The target is a bacterial gluconokinase.

Target sequence: MDKNDHIFFVMGVSGSGKTTIGKLLAEKLGISFFDGDGYHPEANVEKMAHGHPLNDDDRKGWLERLNELAKEHSDKGAVIACSALKSKYRKLLRKGLDRIQFVYLEGSFELISKRLADRKGHFMPPELLRSQFEALEIPVHAVSVSIAATPPEIVADIMKQLNQNHRG

Starting minibinder sequence: SKSFTERFLERAARLRGRLSSEGYRRFKARSWEEAKGVPREEREAFEQLFMFNLDGIVERYRRRLQ

A model of the two together, with the target as the first chain:
Amino acid sequence: MDKNDHIFFVMGVSGSGKTTIGKLLAEKLGISFFDGDGYHPEANVEKMAHGHPLNDDDRKGWLERLNELAKEHSDKGAVIACSALKSKYRKLLRKGLDRIQFVYLEGSFELISKRLADRKGHFMPPELLRSQFEALEIPVHAVSVSIAATPPEIVADIMKQLNQNHRG
Amino acid sequence: SKSFTERFLERAARLRGRLSSEGYRRFKARSWEEAKGVPREEREAFEQLFMFNLDGIVERYRRRLQ
């Protein structure tokens, strides 16, 4: 029942609010926050920079690094933002972790597209967002929250669901 | 020779601190349209930058140019 001993993966498509919600959730729980995109191996960054897309092996290495990061913080807890769109990615992320919770930030394509279009200075091509929705495999065992709310309301919903899951 | 993605990252690294937020957004949007004209593999690599932390990748690349 100690939330500080839990690893939380905040997942969803681009523009769903993973970083904003992840930071607020970590603050609420008193644990560290990590943005998974900052943990790509240098080799992956180099490969993309030279015009070569990452393949499944490259992505596996990145996901394994995030799993190792989670294990390093399993005693104190952490929130890690990662899109984690497919079940096979989530399986790699949770491997060997006992106290892990996926938090899925749910929003329609229309809602997320509108929010991205309204953000000043931001650019997310609609076709790229659509491809993420096409790749998304809705998680079965996640805490799912709607992003059709303010960030504090979303975090409150997450906390409410987490407390319900711990009721004996 | 340099790939489309490498040329983009070099330009982004130079422009990031010199353009307004809207100017930088328009640069990214124009680059996205230009990418439609490059071979599929190179375009896919470029598209992956937008799926990840693009500004963080630009900064990591900028430091490597120094």
């Amino acid at each position: 029942m100690d939330k500080n001993d839990h690893i939380f993966f905040v997942m969803g498509v681009s523009g769903s609010g993973k970083t904003t919600i992840g930071k607020l959730l970590a603050e609420k729980l008193g644990i560290s926050f990590f943005d998974g995109d900052g943990y790509h191996p240098e080799a992956n960054v180099e490969k993309m920079a030279h015009g070569h897309p990452l393949n499944d092996d490259d992505r596996k290495g990145w996901l394994e690094r995030l799993n190792e990061l989670a294990k390093e913080h399993s005693d104190k807890g952490a929130v890690i933002a990662c899109s984690a769109l497919k079940s096979k990615y989530r399986k790699l992320l949770r491997k060997g972790l006992d106290r892990i919770q996926f938090v899925y930030l749910e929003g329609s394509f229309e809602l997320i597209s509108k929010r991205l279009a309204d953000r000043k200075g931001h650019f997310m091509p609609p076709e790229l967002l659509r491809s993420q929705f096409e790749a998304l495999e809705i998680p079965v065992h996640a805490v799912s929250v709607s992003i059709a709310a303010t960030p504090p309301e979303i975090v409150a919903d997450i906390m409410k669901q987490l407390n319900q899951n711990h009721r004996g | 020779s340099k790939s489309f993605t490498e040329r983009f990252l070099e330009r982004a690294a130079r422009l990031r601190g010199r353009l307004s937020s809207e100017g930088y957004r328009r640069f990214k949007a124009r680059s996205w349209e230009e990418a439609k004209g490059v071979p599929r593999e190179e375009r896919e690599a470029f598209e992956q930058l937008f799926m990840f932390n693009l500004d963080g990748i630009v900064e990591r690349y900028r430091r490597r140019l120094q």

Every structure and binding effect described here is predicted by computation, not measured.

## Mutant 1

Problem: Binder Ser21 grazes target Gly121, and binder Asn53, in a loop, hydrogen-bonds through its backbone to target Asp37. Is Ser21Asp/Asn53Asp a stronger binder than the starting design?

Solution: No, it is predicted to be equivalent. Asp21 meets target Lys120, while Asp53 still touches target Asp37 but loses the hydrogen bond, so the effects may cancel. Only improvements are carried forward, and the start remains the working design.

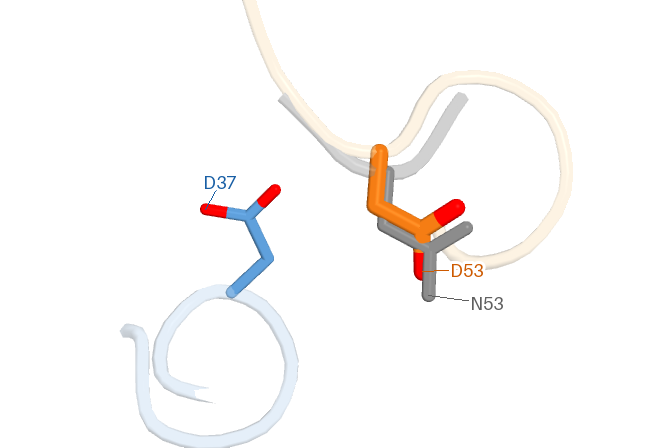
Asn53Asp beside target Asp37, with the old side chain gray, the new one orange and the target blue. Throughout, dashed lines are the polar contacts of just the one model drawn; a bond that most other predictions lack is treated as absent in the text.

## Mutant 2

Problem: Binder Ser21 makes little contact, whereas Arg60 engages the target through a Glu42 salt bridge, a hydrogen bond to the His40 backbone and packing against Val45. How does Ser21His/Arg60His alter recognition?

Solution: Predicted recognition is essentially unchanged. His21 reaches target Lys120 and His60 hydrogen-bonds to target Glu46. These contacts, plus a new bond from binder Glu6 to target His50, may compensate for losing arginine.

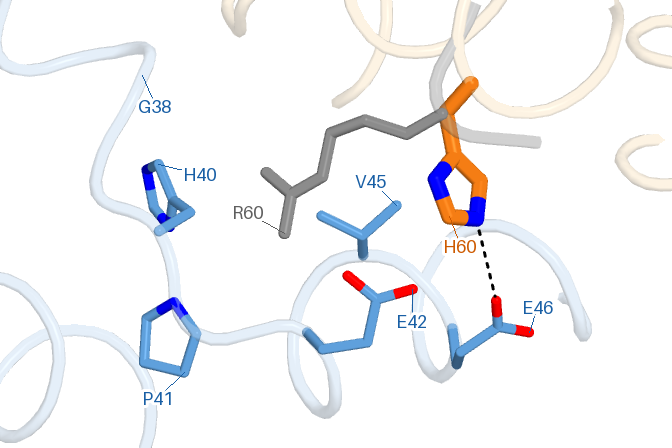
Arg60His with target His40, Glu42, Val45 and Glu46.

## Mutant 3

Problem: Binder Ala29 rests on target Phe123, and binder Ala45 on target Gly51, His52 and Pro53. Does Ala29Met/Ala45Lys make the association less stable?

Solution: Yes, the modelled association is less stable. Met29 keeps target Phe123, but Lys45 retains only target Pro53, and the binder's N-terminal region loses hydrogen bonds to target Ala49. The longer side chains probably disturb a close fit.

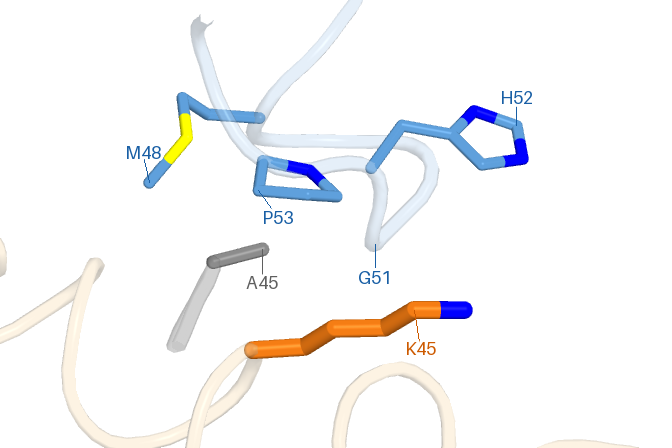
Ala45Lys with target Met48, Gly51, His52 and Pro53.

## Mutant 4

Problem: Binder Lys28 touches target Phe123, while binder loop residue Phe52 contacts target Asp37, His40, Met48, Leu54 and Trp62. Is Lys28Leu/Phe52Asn a gain, a loss or neutral for binding?

Solution: A predicted gain. Leu28 stays against target Phe123, and Asn52 hydrogen-bonds to target His40. Leucine may suit the aromatic ring, and a neutral amide the partly polar site, though their contributions cannot be separated. Both mutations enter the working design.

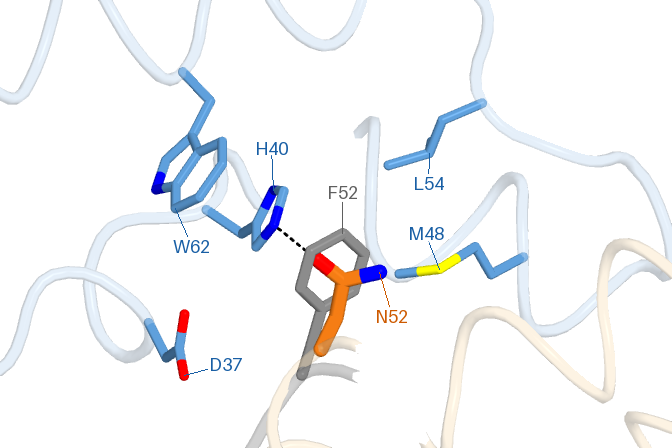
Phe52Asn among target Asp37, His40, Met48, Leu54 and Trp62.

## Mutant 5

Problem: Glu47 and Met51, in binder helix 3, both lean on target Leu128. Can I order Glu47Leu/Met51Glu without worrying about losing binding?

Solution: Yes, binding is predicted to improve. Leu47 settles against target Pro125, and Glu51 keeps target Leu128 while hydrogen-bonding to target Gln132. The pair plausibly matches nonpolar and polar groups to more suitable partners. Both mutations join the working design.

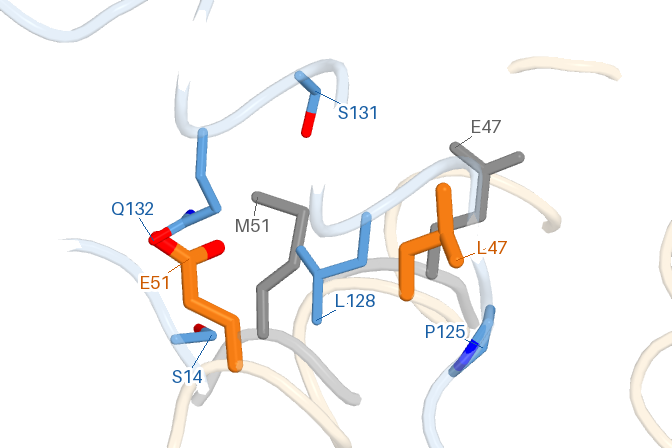
Glu47Leu/Met51Glu with target Pro125, Leu128 and Gln132.

## Mutant 6

Problem: Binder Ser21 skims target Gly121, and binder Glu44 lies against target Pro53. Could you tell me whether Ser21Asp/Glu44Arg tends to improve or spoil binding?

Solution: It tends to spoil predicted binding. Asp21 contacts target Lys120 and Gly121, and Arg44 keeps target Pro53, but binder Arg25 loses target Gly121 and His122. Since Ser21Asp was tolerated in mutant 1, the charge reversal at 44 is the likelier cause.

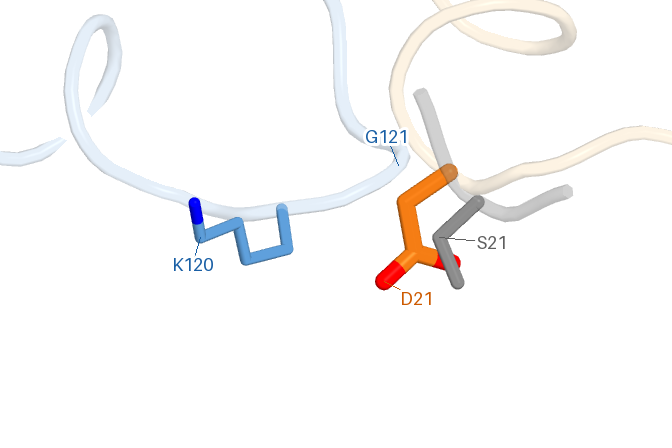
Ser21Asp beside target Lys120 and Gly121.

## Mutant 7

Problem: Binder Glu22 only brushes target Gly121, while binder Glu42 sits against target Gly51. Is Glu22Val/Glu42Asp a stronger binder than the working design?

Solution: No, it is predicted to be far weaker. Val22 has no lasting contact, the shorter Asp42 scarcely reaches target Gly51, and binder Glu6 loses target His50. Both replacements favor helices less than glutamate does, which may contribute.

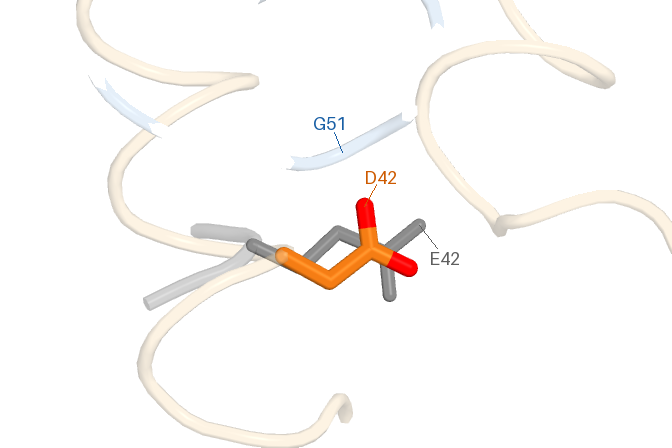
Binder Glu42Asp beside target Gly51.

## Mutant 8

Problem: Glu6, in binder helix 1, hydrogen-bonds to target His50 and, backbone to backbone, to target Ala49. Binder Arg25 lies along target Gly121, His122 and Phe123. How does Glu6Pro/Arg25His alter recognition?

Solution: Predicted recognition worsens greatly. No reliable arrangement of the complex emerges, so new contacts cannot be assigned. Proline lacks a backbone NH and may disrupt the helix and its backbone bond to the target, although His25 could also contribute.

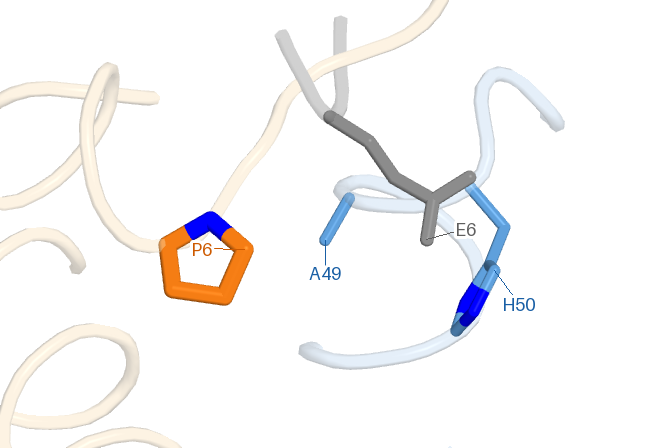
Glu6Pro overlaid on the working design's pose, beside target Ala49 and His50.

## Mutant 9

Problem: In binder helix 2, Glu22 hardly reaches target Gly121, while Arg25 covers the target's Gly121–Phe123 stretch. Does Glu22Arg/Arg25Glu make the association less stable?

Solution: No, computed stability is about the same. Arg22 finds no steady partner, but Glu25 touches target Lys120 and hydrogen-bonds to the backbone of target Gly121 and His122. This loop apparently accommodates either charge.

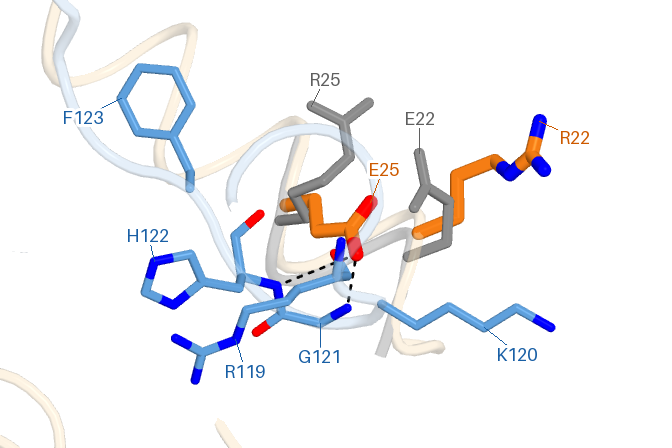
Glu22Arg/Arg25Glu along target Arg119 through Phe123.

## Mutant 10

Problem: Binder Ala29 touches target Phe123, and Ile57, in binder helix 4, touches target Val45. Would you label Ala29Lys/Ile57Thr a gain, a loss or neutral?

Solution: A predicted loss. Lys29 still meets target Phe123, but Thr57 almost loses target Val45. Both mutations put polar groups against nonpolar surfaces, which probably costs hydrophobic packing.

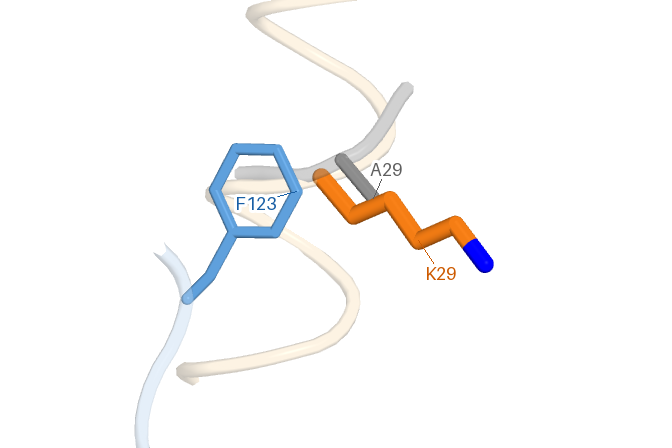
Ala29Lys beside target Phe123.

## Mutant 11

Problem: Binder Glu41 contacts target Pro53, and binder Phe50 nestles against target Phe123 and Pro125. Can I order Glu41Gln/Phe50Glu without fear of losing binding?

Solution: No, binding is expected to drop sharply. Gln41 adds a hydrogen bond to target His52. Glu50 bonds to target His122 and shifts onto target Met124 and Leu128. The new bonds probably cannot repay replacing an aromatic ring with a charge in a hydrophobic patch.

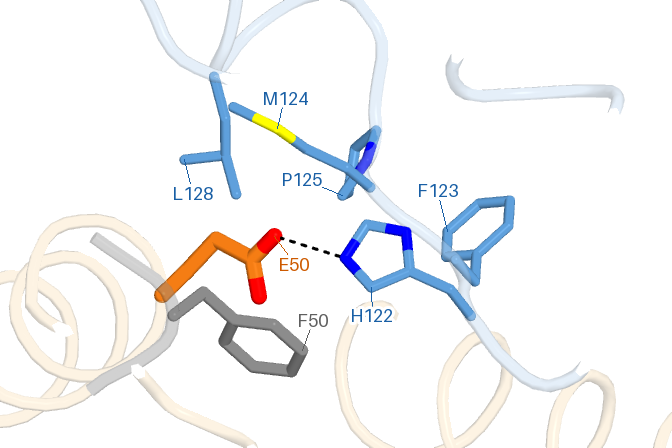
Phe50Glu with target His122, Phe123, Met124, Pro125 and Leu128.

## Mutant 12

Problem: Binder Thr5 rests on target Ala49, and binder Leu28 on target Phe123. Would you say Thr5Val/Leu28Lys tends to improve or spoil binding?

Solution: It seems to do neither in the prediction. Val5 adds target Gly51, Lys28 keeps target Phe123, and binder Glu6 loses target His50. Lysine's hydrocarbon stem may stand in for leucine, suggesting, without proof, that Asn52 mattered more in mutant 4.

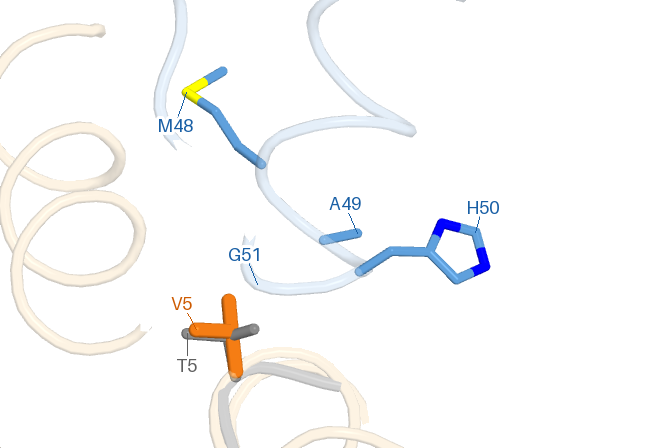
Thr5Val with target Met48, Ala49, His50 and Gly51.

## Mutant 13

Problem: Binder Ala45 fits against the target's Gly51–Pro53 loop, and binder Tyr61 against target Ala49. Does Ala45Leu/Tyr61Phe bind more strongly than the working design?

Solution: No, its predicted binding is far weaker. Leu45 adds target Met48 and Phe61 keeps target Ala49, but binder Glu6 loses its bonds to target Ala49 and His50. As in mutant 3, bulk at binder position 45 may displace helix 1, though neither mutant isolates that change.

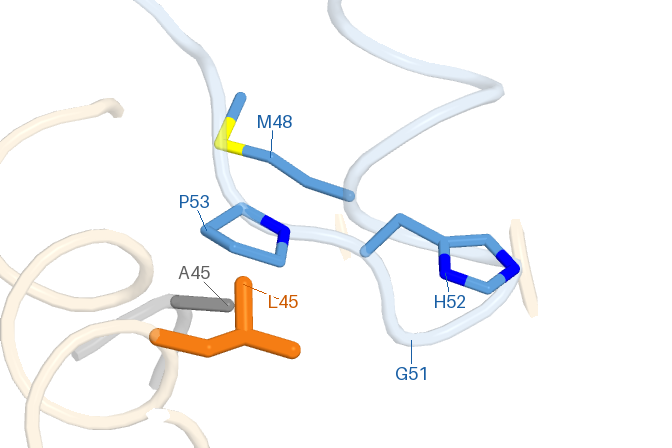
Ala45Leu against target Met48, Gly51, His52 and Pro53.

## Mutant 14

Problem: Binder Glu44 touches target Pro53, while binder Asn52 hydrogen-bonds to target His40 and contacts target Met48. How does Glu44Lys/Asn52Leu change recognition?

Solution: Modelled recognition worsens. The binder sits differently, with Lys44 grazing target Asp37 and Leu52 against target Ser131 and Gln132. Leucine cannot make the amide's hydrogen bond, which may combine with the charge reversal to unsettle the original placement.

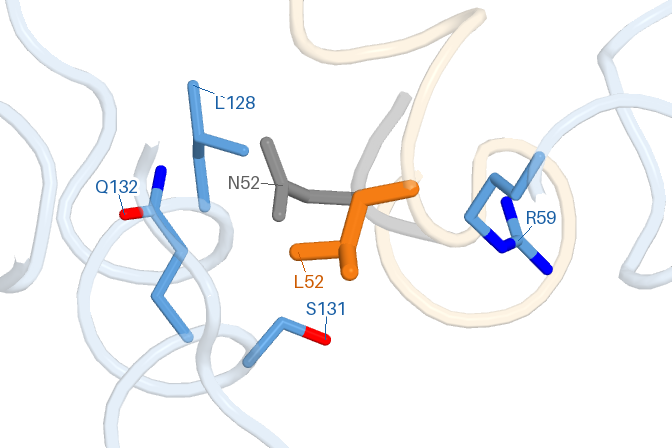
Asn52Leu with the earlier binder overlaid on the new pose, near target Arg59, Leu128, Ser131 and Gln132.

## Mutant 15

Problem: Binder Glu44 contacts target Pro53, and binder Glu51 engages target Leu128 and Gln132. Does Glu44Asp/Glu51Asp destabilize the association?

Solution: Yes, predicted stability falls. Both aspartates keep those partners, and binder Lys36 even gains a salt bridge with target Glu127. The contacts do not explain the decline.

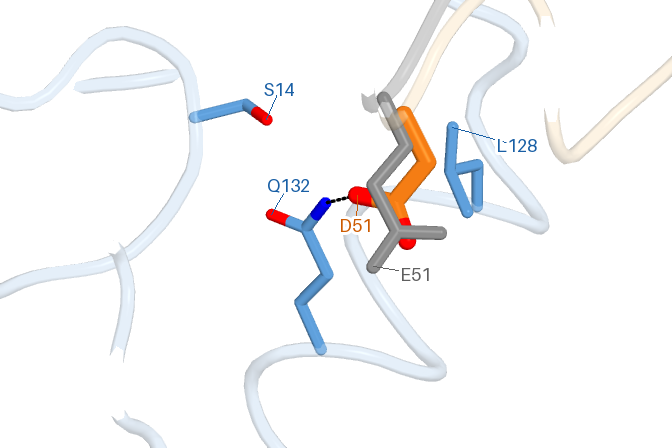
Glu51Asp with target Ser14, Leu128 and Gln132.

## Mutant 16

Problem: Binder Thr5 touches target Ala49, and binder Asn52 hydrogen-bonds to target His40. Does Thr5Val/Asn52Asp count as a gain, a loss or neutral?

Solution: A large predicted loss. Val5 adds target Gly51, but Asp52 only skims target Asp37 and His40. Binder Glu51 trades its bond to target Gln132 for a salt bridge with target Arg59. Thr5Val was tolerated in mutant 12, so repulsion between Asp52 and target Asp37 is a plausible cause.

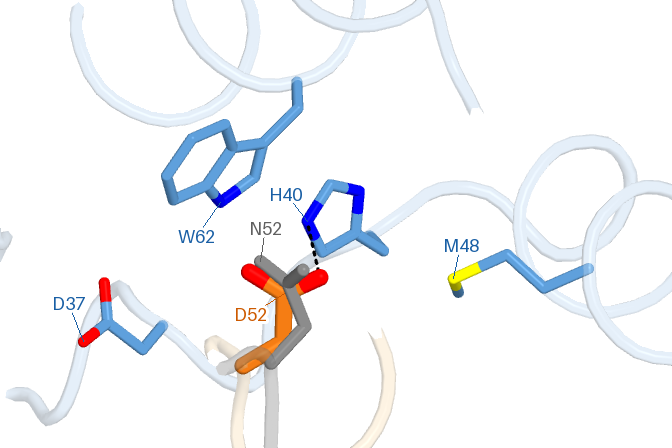
Asn52Asp among target Asp37, His40, Met48 and Trp62.

## Mutant 17

Problem: Binder Leu28 lies against target Phe123, and binder Glu44 against target Pro53. Can I order Leu28Ile/Glu44Arg and expect to keep binding?

Solution: No, binding is predicted to drop. Both residues retain their partners, so the contacts offer no explanation. Every mutant replacing Glu44 fares worse, hinting that its length and charge both matter, although it never changes alone.

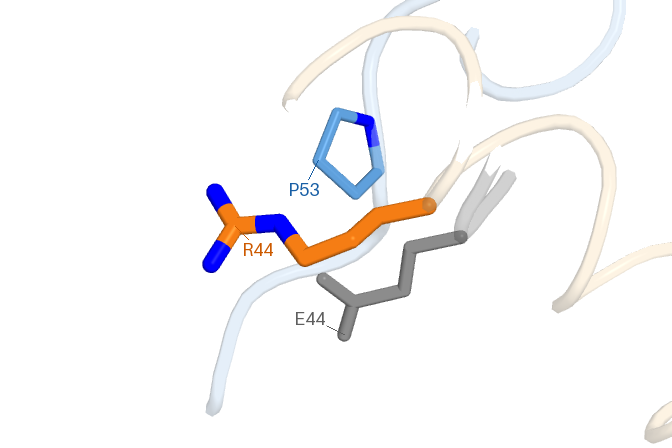
Glu44Arg beside target Pro53.

## What this target wants

The best design carries Lys28Leu/Glu47Leu/Met51Glu/Phe52Asn. It is predicted to bind far better than the start, with a confidently modelled interface.

Final sequence: SKSFTERFLERAARLRGRLSSEGYRRFLARSWEEAKGVPREEREAFLQLFENNLDGIVERYRRRLQ

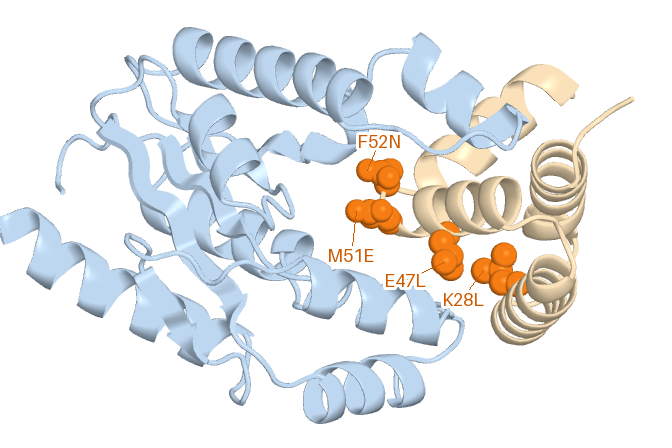
The final complex, with the target pale blue, the binder pale orange and the mutated side chains as orange spheres.

The predictions favor nonpolar cover for target Phe123 and Pro125, supplied by binder Leu28, Ala29, Trp32, Leu47 and Phe50. Along the target's Gly51–Leu54 loop, they favor the binder's small Ala45, full-length Glu42 and Glu44, and hydrogen-bonding Gln48.

Polar anchors complete the modelled fit: binder Glu6 with target Ala49 and His50, binder Glu51 with target Gln132, and the binder's neutral Asn52 with target His40. Binder Ile57 covers target Val45, while binder Arg60 and Arg64 pair with target Glu42. Binder positions 5, 21, 28, 53 and 60 appear to tolerate some change.

Although paired mutations leave individual effects uncertain, the predictions argue against giving the binder bulk at 45, charge at 50, aspartate or hydrophobic residues at 52, shortened acids in helix 3, or proline at 6.